The starting design is a nanobody that lies against a largely helical patch of its target, a ribbon-helix-helix antitoxin protein from Eubacteriales (possibly just one domain of it).

Target: MLSKNVFIDGIERLVLEYKDKGFDMTKEKAEQWYSFMKNMSESEFNRKIDNCLMTCRRSPTMADVLDIKDNPNETQRPQIPYI

Starting nanobody: QVQLQESGGGLVQAGSSLRLACAATGSEFSLYSLGWYRQAPGKQRGMVAIIFRLGSTRYADSVKGRFTISRDNAKNTVYLQMNSLKPEDTATYYCHASRRRWDDDDFTRENYWGQGTQVTVSS

In silico complex, binder last:
Amino acid sequence: MLSKNVFIDGIERLVLEYKDKGFDMTKEKAEQWYSFMKNMSESEFNRKIDNCLMTCRRSPTMADVLDIKDNPNETQRPQIPYI
Amino acid sequence: QVQLQESGGGLVQAGSSLRLACAATGSEFSLYSLGWYRQAPGKQRGMVAIIFRLGSTRYADSVKGRFTISRDNAKNTVYLQMNSLKPEDTATYYCHASRRRWDDDDFTRENYWGQGTQVTVSS
């Protein structure tokens, strides 16, 4: 199981990067995220945090961290569909 | 509780190096993220470098490639190696320690600051 200490370390890295974009972490949000992530290995979790920090330009959702996409190949073509 | 004491500041010429150290009291040092912040007169305090408890680092763009943060959990100490110093690096440098507690009813972030050490870089 993913330790709470490793989980919190990764979340605090996200808070540092994204708080100016509106990211925060309440206890309730942390409990919810951990319930979905607790079965990851530490190395997989840290890779997902690293990937999020390298690619996500907005306040991340859980889906952004987990890298869940509607189409598996969309991560290779960053595109702004409109503004 | 954590108390932080900085050392290693001083007056140096541009192009010189300095190594700052910050000694912490407390047996839980390894649970903290550690960082260095700096403040010049009339400016807001800004992040210089952070080292998270598991070893990830982050640097301000203005210091990348010149400054290196490191930690020694056995000595309860965080370091900032500052190379190729510029007059723009002149500031009071502050040590910072933080952690997010997560216990049954506790989800607070602890923050602790040192008193600061002056670094002055003359041209």
């Amino acid at each position: 199981m993913l330790s709470k200490n490793v989980f919190i370390d990764g979340i605090e890295r996200l808070v540092l990067e994204y708080k100016d974009k509106g990211f925060d972490m309440t206890k309730e949000k942390a409990e919810q995220w951990y319930s979905f992530m607790k079965n990851m290995s530490e190395s997989e979790f840290n890779r997902k945090i690293d990937n999020c920090l390298m690619t996500c330009r907005r306040s991340p959702t859980m889906a952004d961290v987990l890298d869940i996409k509607d189409n598996p190949n969309e991560t290779q073509r960053p595109q702004i569909p409109y503004i | 509780q954590v108390q932080l004491q900085e050392s290693g500041g001083g007056l140096v010429q541009a192009g010189s190096s300095l190594r700052l150290a910050c000694a912490a009291t407390g047996s839980e040092f390894s649970l903290y993220s550690l960082g260095w912040y700096r403040q010049a007169p009339g400016k807001q305090r800004g992040m210089v470098a952070i080292i998270f408890r598991l070893g990830s680092t982050r640097y301000a763009d203005s210091v990348k490639g010149r400054f290196t943060i490191s930690r020694d959990n056995a000595k309860n100490t965080v370091y900032l190696q500052m190379n190729s110093l510029k007059p723009e690096d002149t500031a009071t440098y502050y040590c910072h320690a933080s952690r997010r507690r997560w216990d049954d009813d506790d989800f607070t972030r602890e923050n602790y600051w040192g008193q600061g050490t002056q670094v002055t870089v003359s041209s």

The nanobody's CDR2 loop follows the target from Val6 to Glu17, while CDR3 reaches Ile8, Glu12 and the stretch from Met25 to Tyr34. Numbering runs sequentially along each chain, without an antibody scheme.

Nothing here is measured: all structures and binding effects are computed. Each candidate edits the incumbent, the best nanobody so far, and is compared with it.

## Candidate 1: position 54

Binder Leu54 rests on the target's Val6 and Asp9. Is p.Leu54Lys bad news for binding?

Result: Yes, predicted binding suffers. Lysine forms a salt bridge with target Glu42 but gives up both original contacts, and binder Arg53 loses its backbone hydrogen bond to Asp9. This spot probably favors hydrophobic packing over charge.

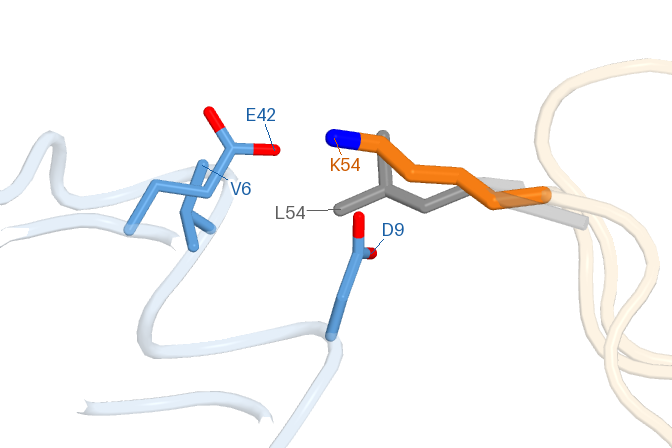
The p.Leu54Lys edit near Val6, Asp9 and Glu42, with the old side chain gray, the new one orange and target residues blue. Dashes in these pictures mark polar contacts in a single prediction; the text follows the consensus of the predictions, so the two can differ.

## Candidate 2: position 100

Binder Arg100 lies against the target's Ile8 and Glu12, forming a salt bridge with the latter. Is binding preserved with p.Arg100Lys?

Result: No, it is predicted to fall. Lysine touches both residues but loses the bridge. It likely pays to bring a charge into the interface without pairing it.

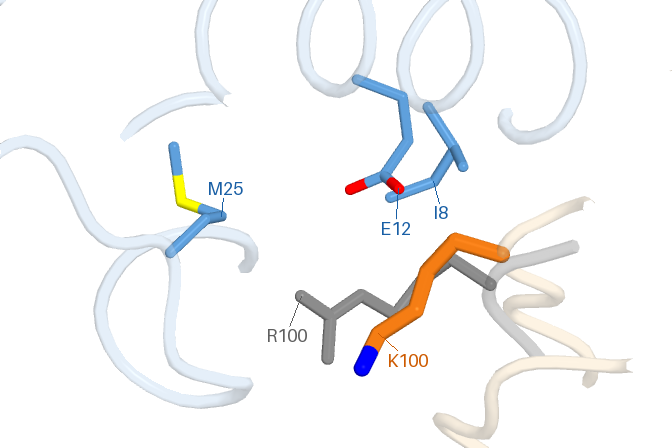
The p.Arg100Lys edit beside target Ile8, Glu12 and Met25.

## Candidate 3: positions 52, 56 and 103

Binder Phe52 covers the target's Arg13 and Leu16, Ser56 touches Arg13, and Asp103 grazes Lys27. After p.Phe52Gln, p.Ser56Trp and p.Asp103Trp, does the nanobody bind more or less avidly?

Result: Far less avidly, the prediction suggests. No reliable pose emerges, and the loss can't be assigned to any one edit.

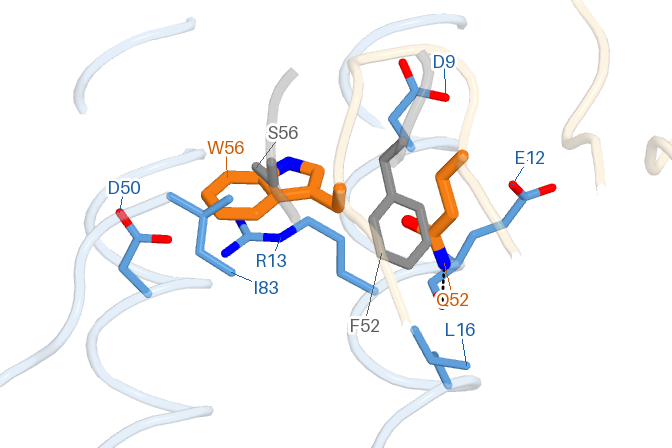
The p.Phe52Gln and p.Ser56Trp edits, with target residues including Arg13 and Leu16.

## Candidate 4: position 107

Binder Phe107 nestles among the target's Ile8, Met25, Thr26, Lys27 and Ala30. Does p.Phe107Tyr spell trouble?

Result: Yes, modelled binding weakens. Tyrosine hydrogen-bonds to the Met25 backbone but stops packing against Ile8 and Met25, and binder Arg100 loses its bridge to Glu12. Accommodating the hydroxyl may shift the ring and its neighbors.

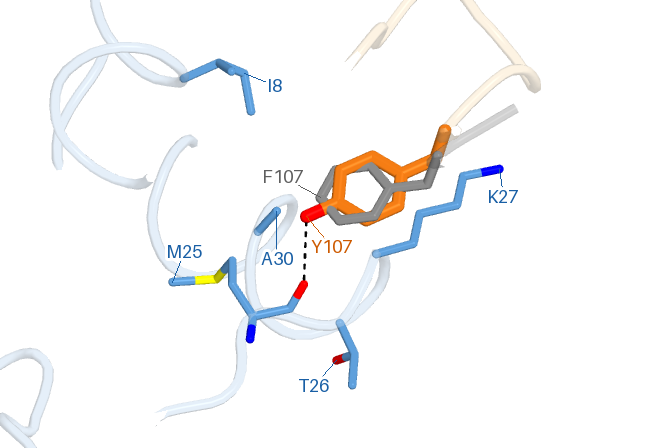
The p.Phe107Tyr edit among target Ile8, Met25, Thr26, Lys27 and Ala30.

## Candidate 5: position 102

Binder Trp102 spans the target's Lys4, Phe7, Ile8, Ala30, Glu31 and Tyr34. Does binding survive p.Trp102Asn?

Result: No, predicted binding drops sharply, with no dependable pose. Small, polar asparagine presumably cannot fill the space that tryptophan's broad rings occupy between these helical segments.

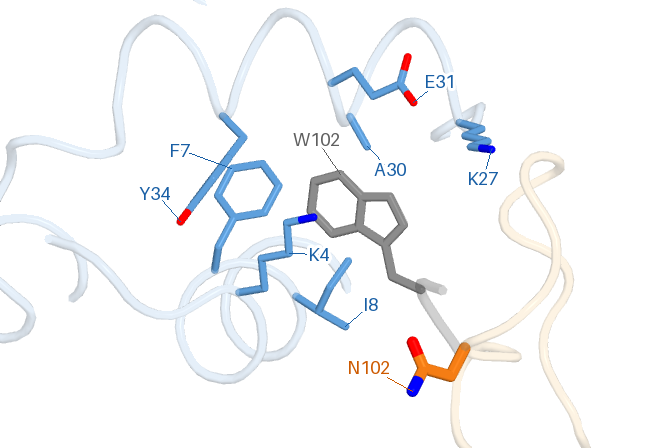
The p.Trp102Asn variant laid onto the earlier design's pose, near target Phe7, Ile8, Ala30 and Tyr34.

## Candidate 6: position 54

Binder Leu54 still sits on the target's Val6 and Asp9. Does p.Leu54Phe make binding tighter or looser?

Result: Tighter, by prediction, and this becomes the incumbent. Phenylalanine keeps both contacts and reaches target Asn5. Binder Phe52 gains Glu12, though Arg53 packs less on Asp9. The larger hydrophobic side chain likely covers more of the helix.

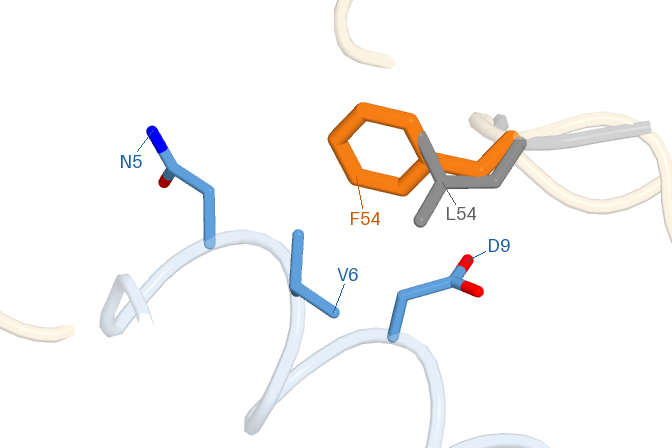
The p.Leu54Phe edit beside target Asn5, Val6 and Asp9.

## Candidate 7: position 58

Binder Arg58 leans on the target's Leu16 and pairs with Glu17. Is p.Arg58Lys bad news?

Result: Yes, binding is expected to suffer. Lysine retains both interactions, so the contacts don't explain the decline.

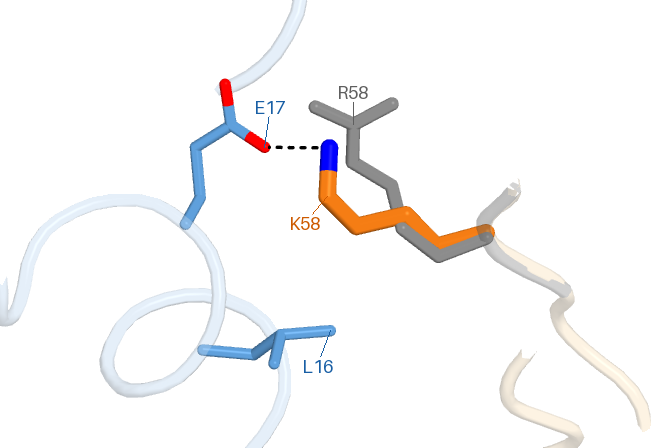
The p.Arg58Lys edit beside target Leu16 and Glu17.

## Candidate 8: position 52

Binder Phe52 now covers the target's Glu12, Arg13 and Leu16. Is binding preserved with p.Phe52Tyr?

Result: No, computed binding is greatly reduced. Tyrosine keeps only Leu16. Binder Ile50 loses its own contact there, and Arg58 approaches the like-charged target Lys19. Despite a new salt bridge from binder Arg53 to Asp9, the hydroxyl seems to unsettle CDR2.

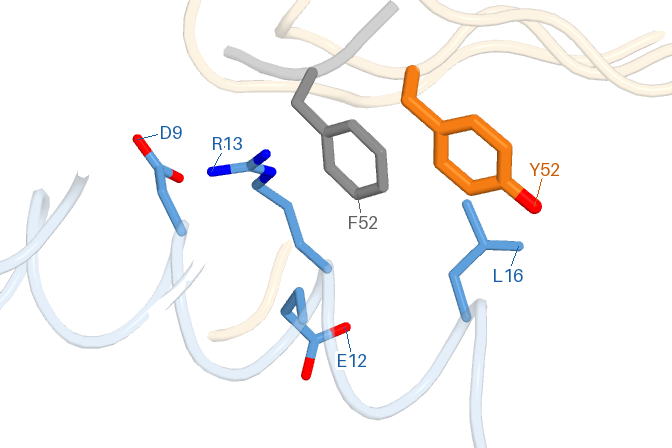
The p.Phe52Tyr edit near target Asp9, Glu12, Arg13 and Leu16.

## Candidate 9: positions 100, 107 and 109

Binder Arg100 and Arg109 both pair with the target's Glu12, while Phe107 lies between Ile8 and the Met25 region. After p.Arg100Glu, p.Phe107Trp and p.Arg109Ile, is binding more or less avid?

Result: Much less avid in the model, which finds no trustworthy pose. Removing both positive partners of Glu12 and adding a nearby acid could contribute, but no edit is isolated.

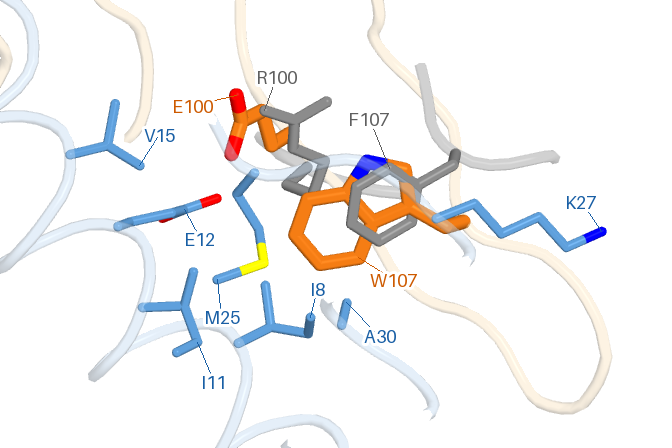
The p.Phe107Trp and p.Arg100Glu edits, with target residues including Ile8, Glu12 and Met25.

## Candidate 10: positions 52, 54 and 105

Binder Phe52 and Phe54 line the target helix from Asn5 to Leu16, and Asp105 brushes Lys27. Do p.Phe52Arg, p.Phe54Tyr and p.Asp105Glu hurt?

Result: Yes, predicted binding suffers badly, and the pose is uncertain. An arginine facing target Arg13 might be repelled, though the other edits could also matter.

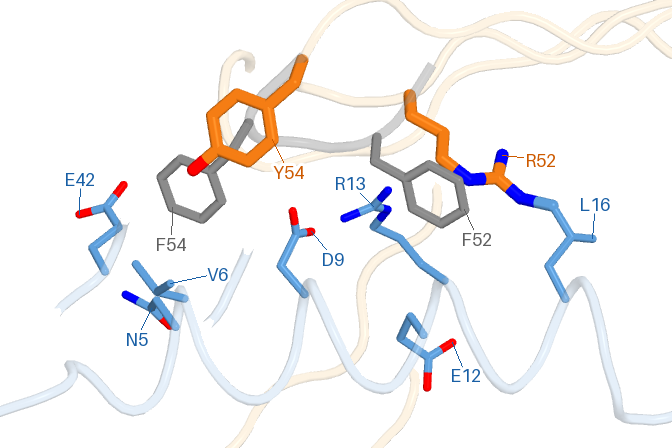
The p.Phe52Arg and p.Phe54Tyr edits, with target residues including Val6, Asp9, Arg13 and Leu16.

## Candidate 11: positions 100, 102 and 107

Binder Arg100, Trp102 and Phe107 surround the target's Ile8. Does binding hold with p.Arg100Leu, p.Trp102Phe and p.Phe107Leu?

Result: No, it is predicted to fall steeply, without a credible pose. Shrinking both aromatics may leave hollows, but the three effects can't be separated.

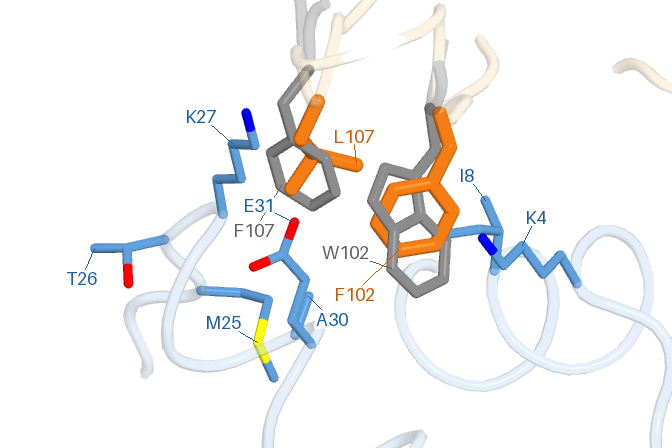
The p.Trp102Phe and p.Phe107Leu edits, with target residues including Ile8, Met25 and Ala30.

## Candidate 12: position 100

Binder Arg100 still contacts the target's Ile8 and pairs with Glu12. Does p.Arg100Gly strengthen or weaken binding?

Result: It weakens predicted binding greatly. Glycine hardly reaches either residue. Binder Ser98 picks up a hydrogen bond to Glu12, but Phe52 and Phe54 each lose some packing. This position probably needs a side chain to fill space and steady the loop.

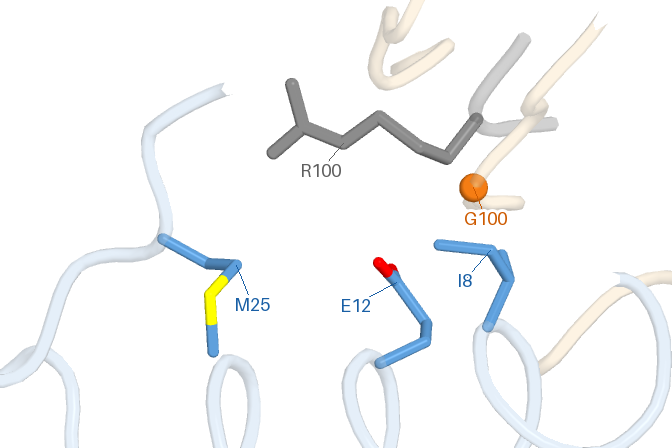
The p.Arg100Gly edit near target Ile8, Glu12 and Met25.

## Candidate 13: positions 33, 54 and 100

Binder Ser33, in CDR1, has no steady contact. Phe54 covers the target's Asn5, Val6 and Asp9, and Arg100 meets Ile8 and Glu12. Are p.Ser33Ala, p.Phe54Leu and p.Arg100Leu bad news?

Result: No, good news: predicted binding rises, and all three carry forward. Ala33 grazes target Glu12, and the restored Leu54 packs on Val6 and Asp9, adding a backbone hydrogen bond to the latter. Leu100 packs against Glu12 and hydrogen-bonds to it through the backbone.

Binder Arg53 now forms a salt bridge with Glu12, perhaps standing in for Arg100. Some contacts go, including binder Asp104's hydrogen bond to Lys27 and Phe107's packing on Ile8. The credit belongs to the combination.

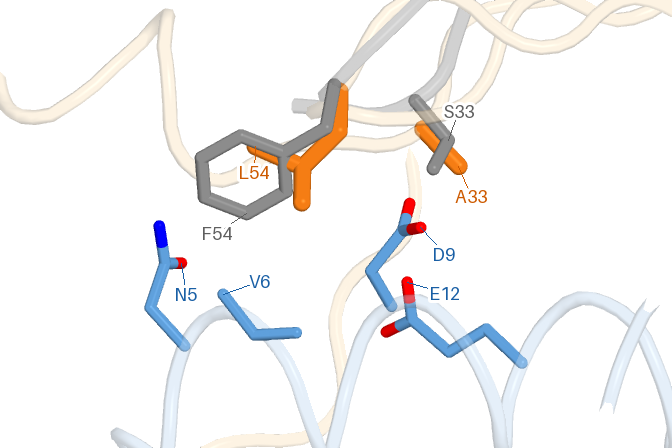
The p.Phe54Leu and p.Ser33Ala edits near target Asn5, Val6, Asp9 and Glu12.

## Candidate 14: position 50

Binder Ile50 touches the target's Leu16. Is binding preserved with p.Ile50Tyr?

Result: Preserved and improved, according to the prediction, giving a new incumbent. Tyrosine also sits on Leu16, and binder Arg109 gains a hydrogen bond to the target's Met25 backbone. The ring may cover Leu16 more fully, though the contacts don't establish that.

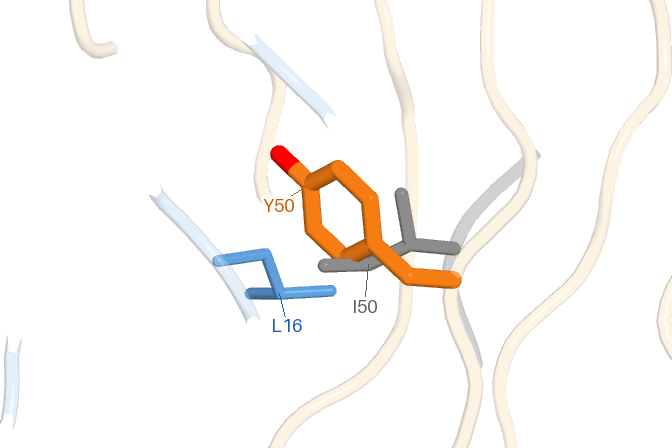
The p.Ile50Tyr edit beside target Leu16.

## Candidate 15: positions 33, 52 and 54

Binder Ala33 skims the target's Glu12, Phe52 covers Glu12, Arg13 and Leu16, and Leu54 holds Val6 and Asp9. After p.Ala33Tyr, p.Phe52Tyr and p.Leu54Lys, is binding more or less avid?

Result: Far less avid, as modelled. Tyr33 hydrogen-bonds to target Asp9 and packs on Glu12, but Tyr52 loses Glu12 and Lys54 finds no stable partner. The latter two edits each lowered predicted binding alone, making them plausible contributors.

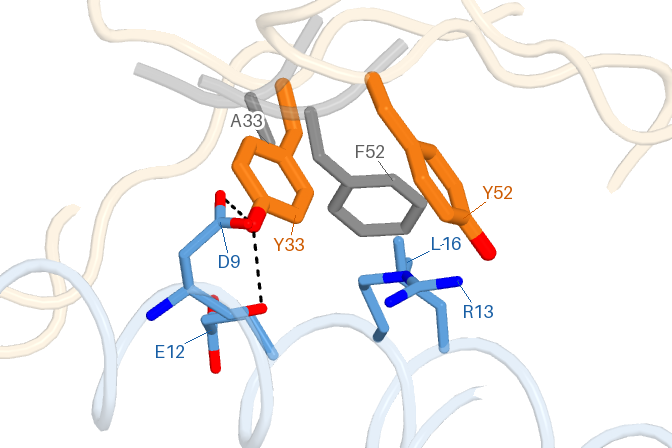
The p.Phe52Tyr and p.Ala33Tyr edits near target Asp9, Glu12, Arg13 and Leu16.

## Candidate 16: position 107

Binder Phe107 rests on the target's Met25, Thr26, Lys27 and Ala30. Is p.Phe107Gln bad news?

Result: Yes, predicted binding declines. Glutamine keeps only Thr26 and Lys27, and binder Arg109 loses its hydrogen bond to Met25. As with tyrosine, added polarity seems a poor fit here.

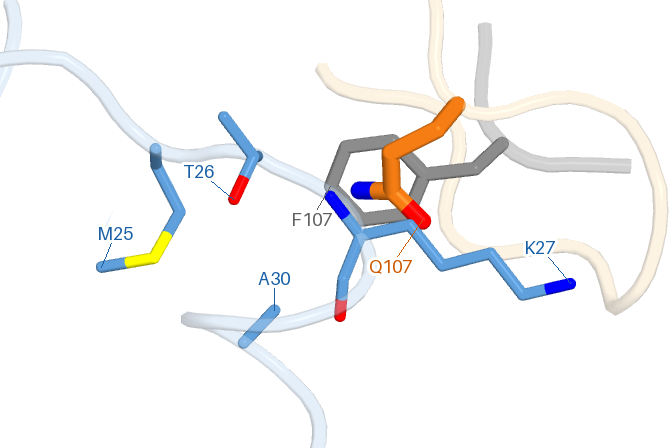
The p.Phe107Gln edit among target Met25, Thr26, Lys27 and Ala30.

## What this target wants

The best design is candidate 14, carrying p.Ser33Ala, p.Ile50Tyr and p.Arg100Leu. It has a confidently modelled interface and is predicted to bind far better than the start.

Final nanobody: QVQLQESGGGLVQAGSSLRLACAATGSEFSLYALGWYRQAPGKQRGMVAYIFRLGSTRYADSVKGRFTISRDNAKNTVYLQMNSLKPEDTATYYCHASRLRWDDDDFTRENYWGQGTQVTVSS

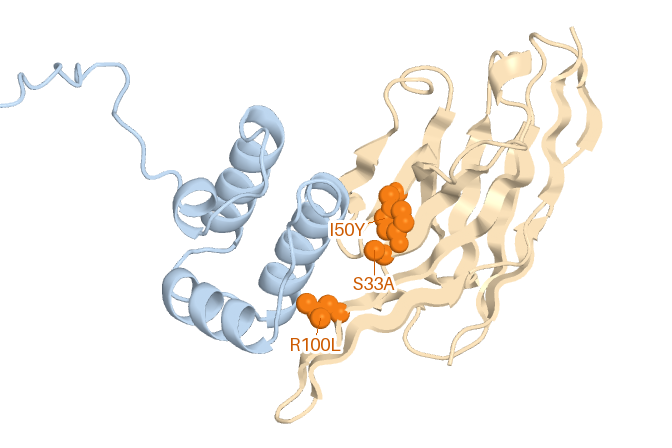
The whole final complex, with the target pale blue, the binder pale orange and side chains that differ from the start as orange spheres.

The predictions favor large nonpolar anchors on the binder: Trp102 between the target's Phe7, Ile8 and Tyr34, Phe107 by Met25 and Ala30, and Phe52 over Glu12, Arg13 and Leu16. Tyr50 also suits Leu16, and binder position 54 prefers leucine or phenylalanine against Val6 and Asp9.

Binder arginines pair with the target's acids: Arg53 with Glu12, Arg58 with Glu17 and Arg109 with Asp24. Binder position 100 appears to need bulk, from either a salt-bridging arginine or a leucine in a design where Arg53 engages Glu12.

The predictions argue against shrinking Trp102, making positions 52 or 107 more polar even by a hydroxyl, placing lysine at 54, 58 or 100, and cutting position 100 down to glycine. Here, a new polar contact seldom seems to repay lost packing.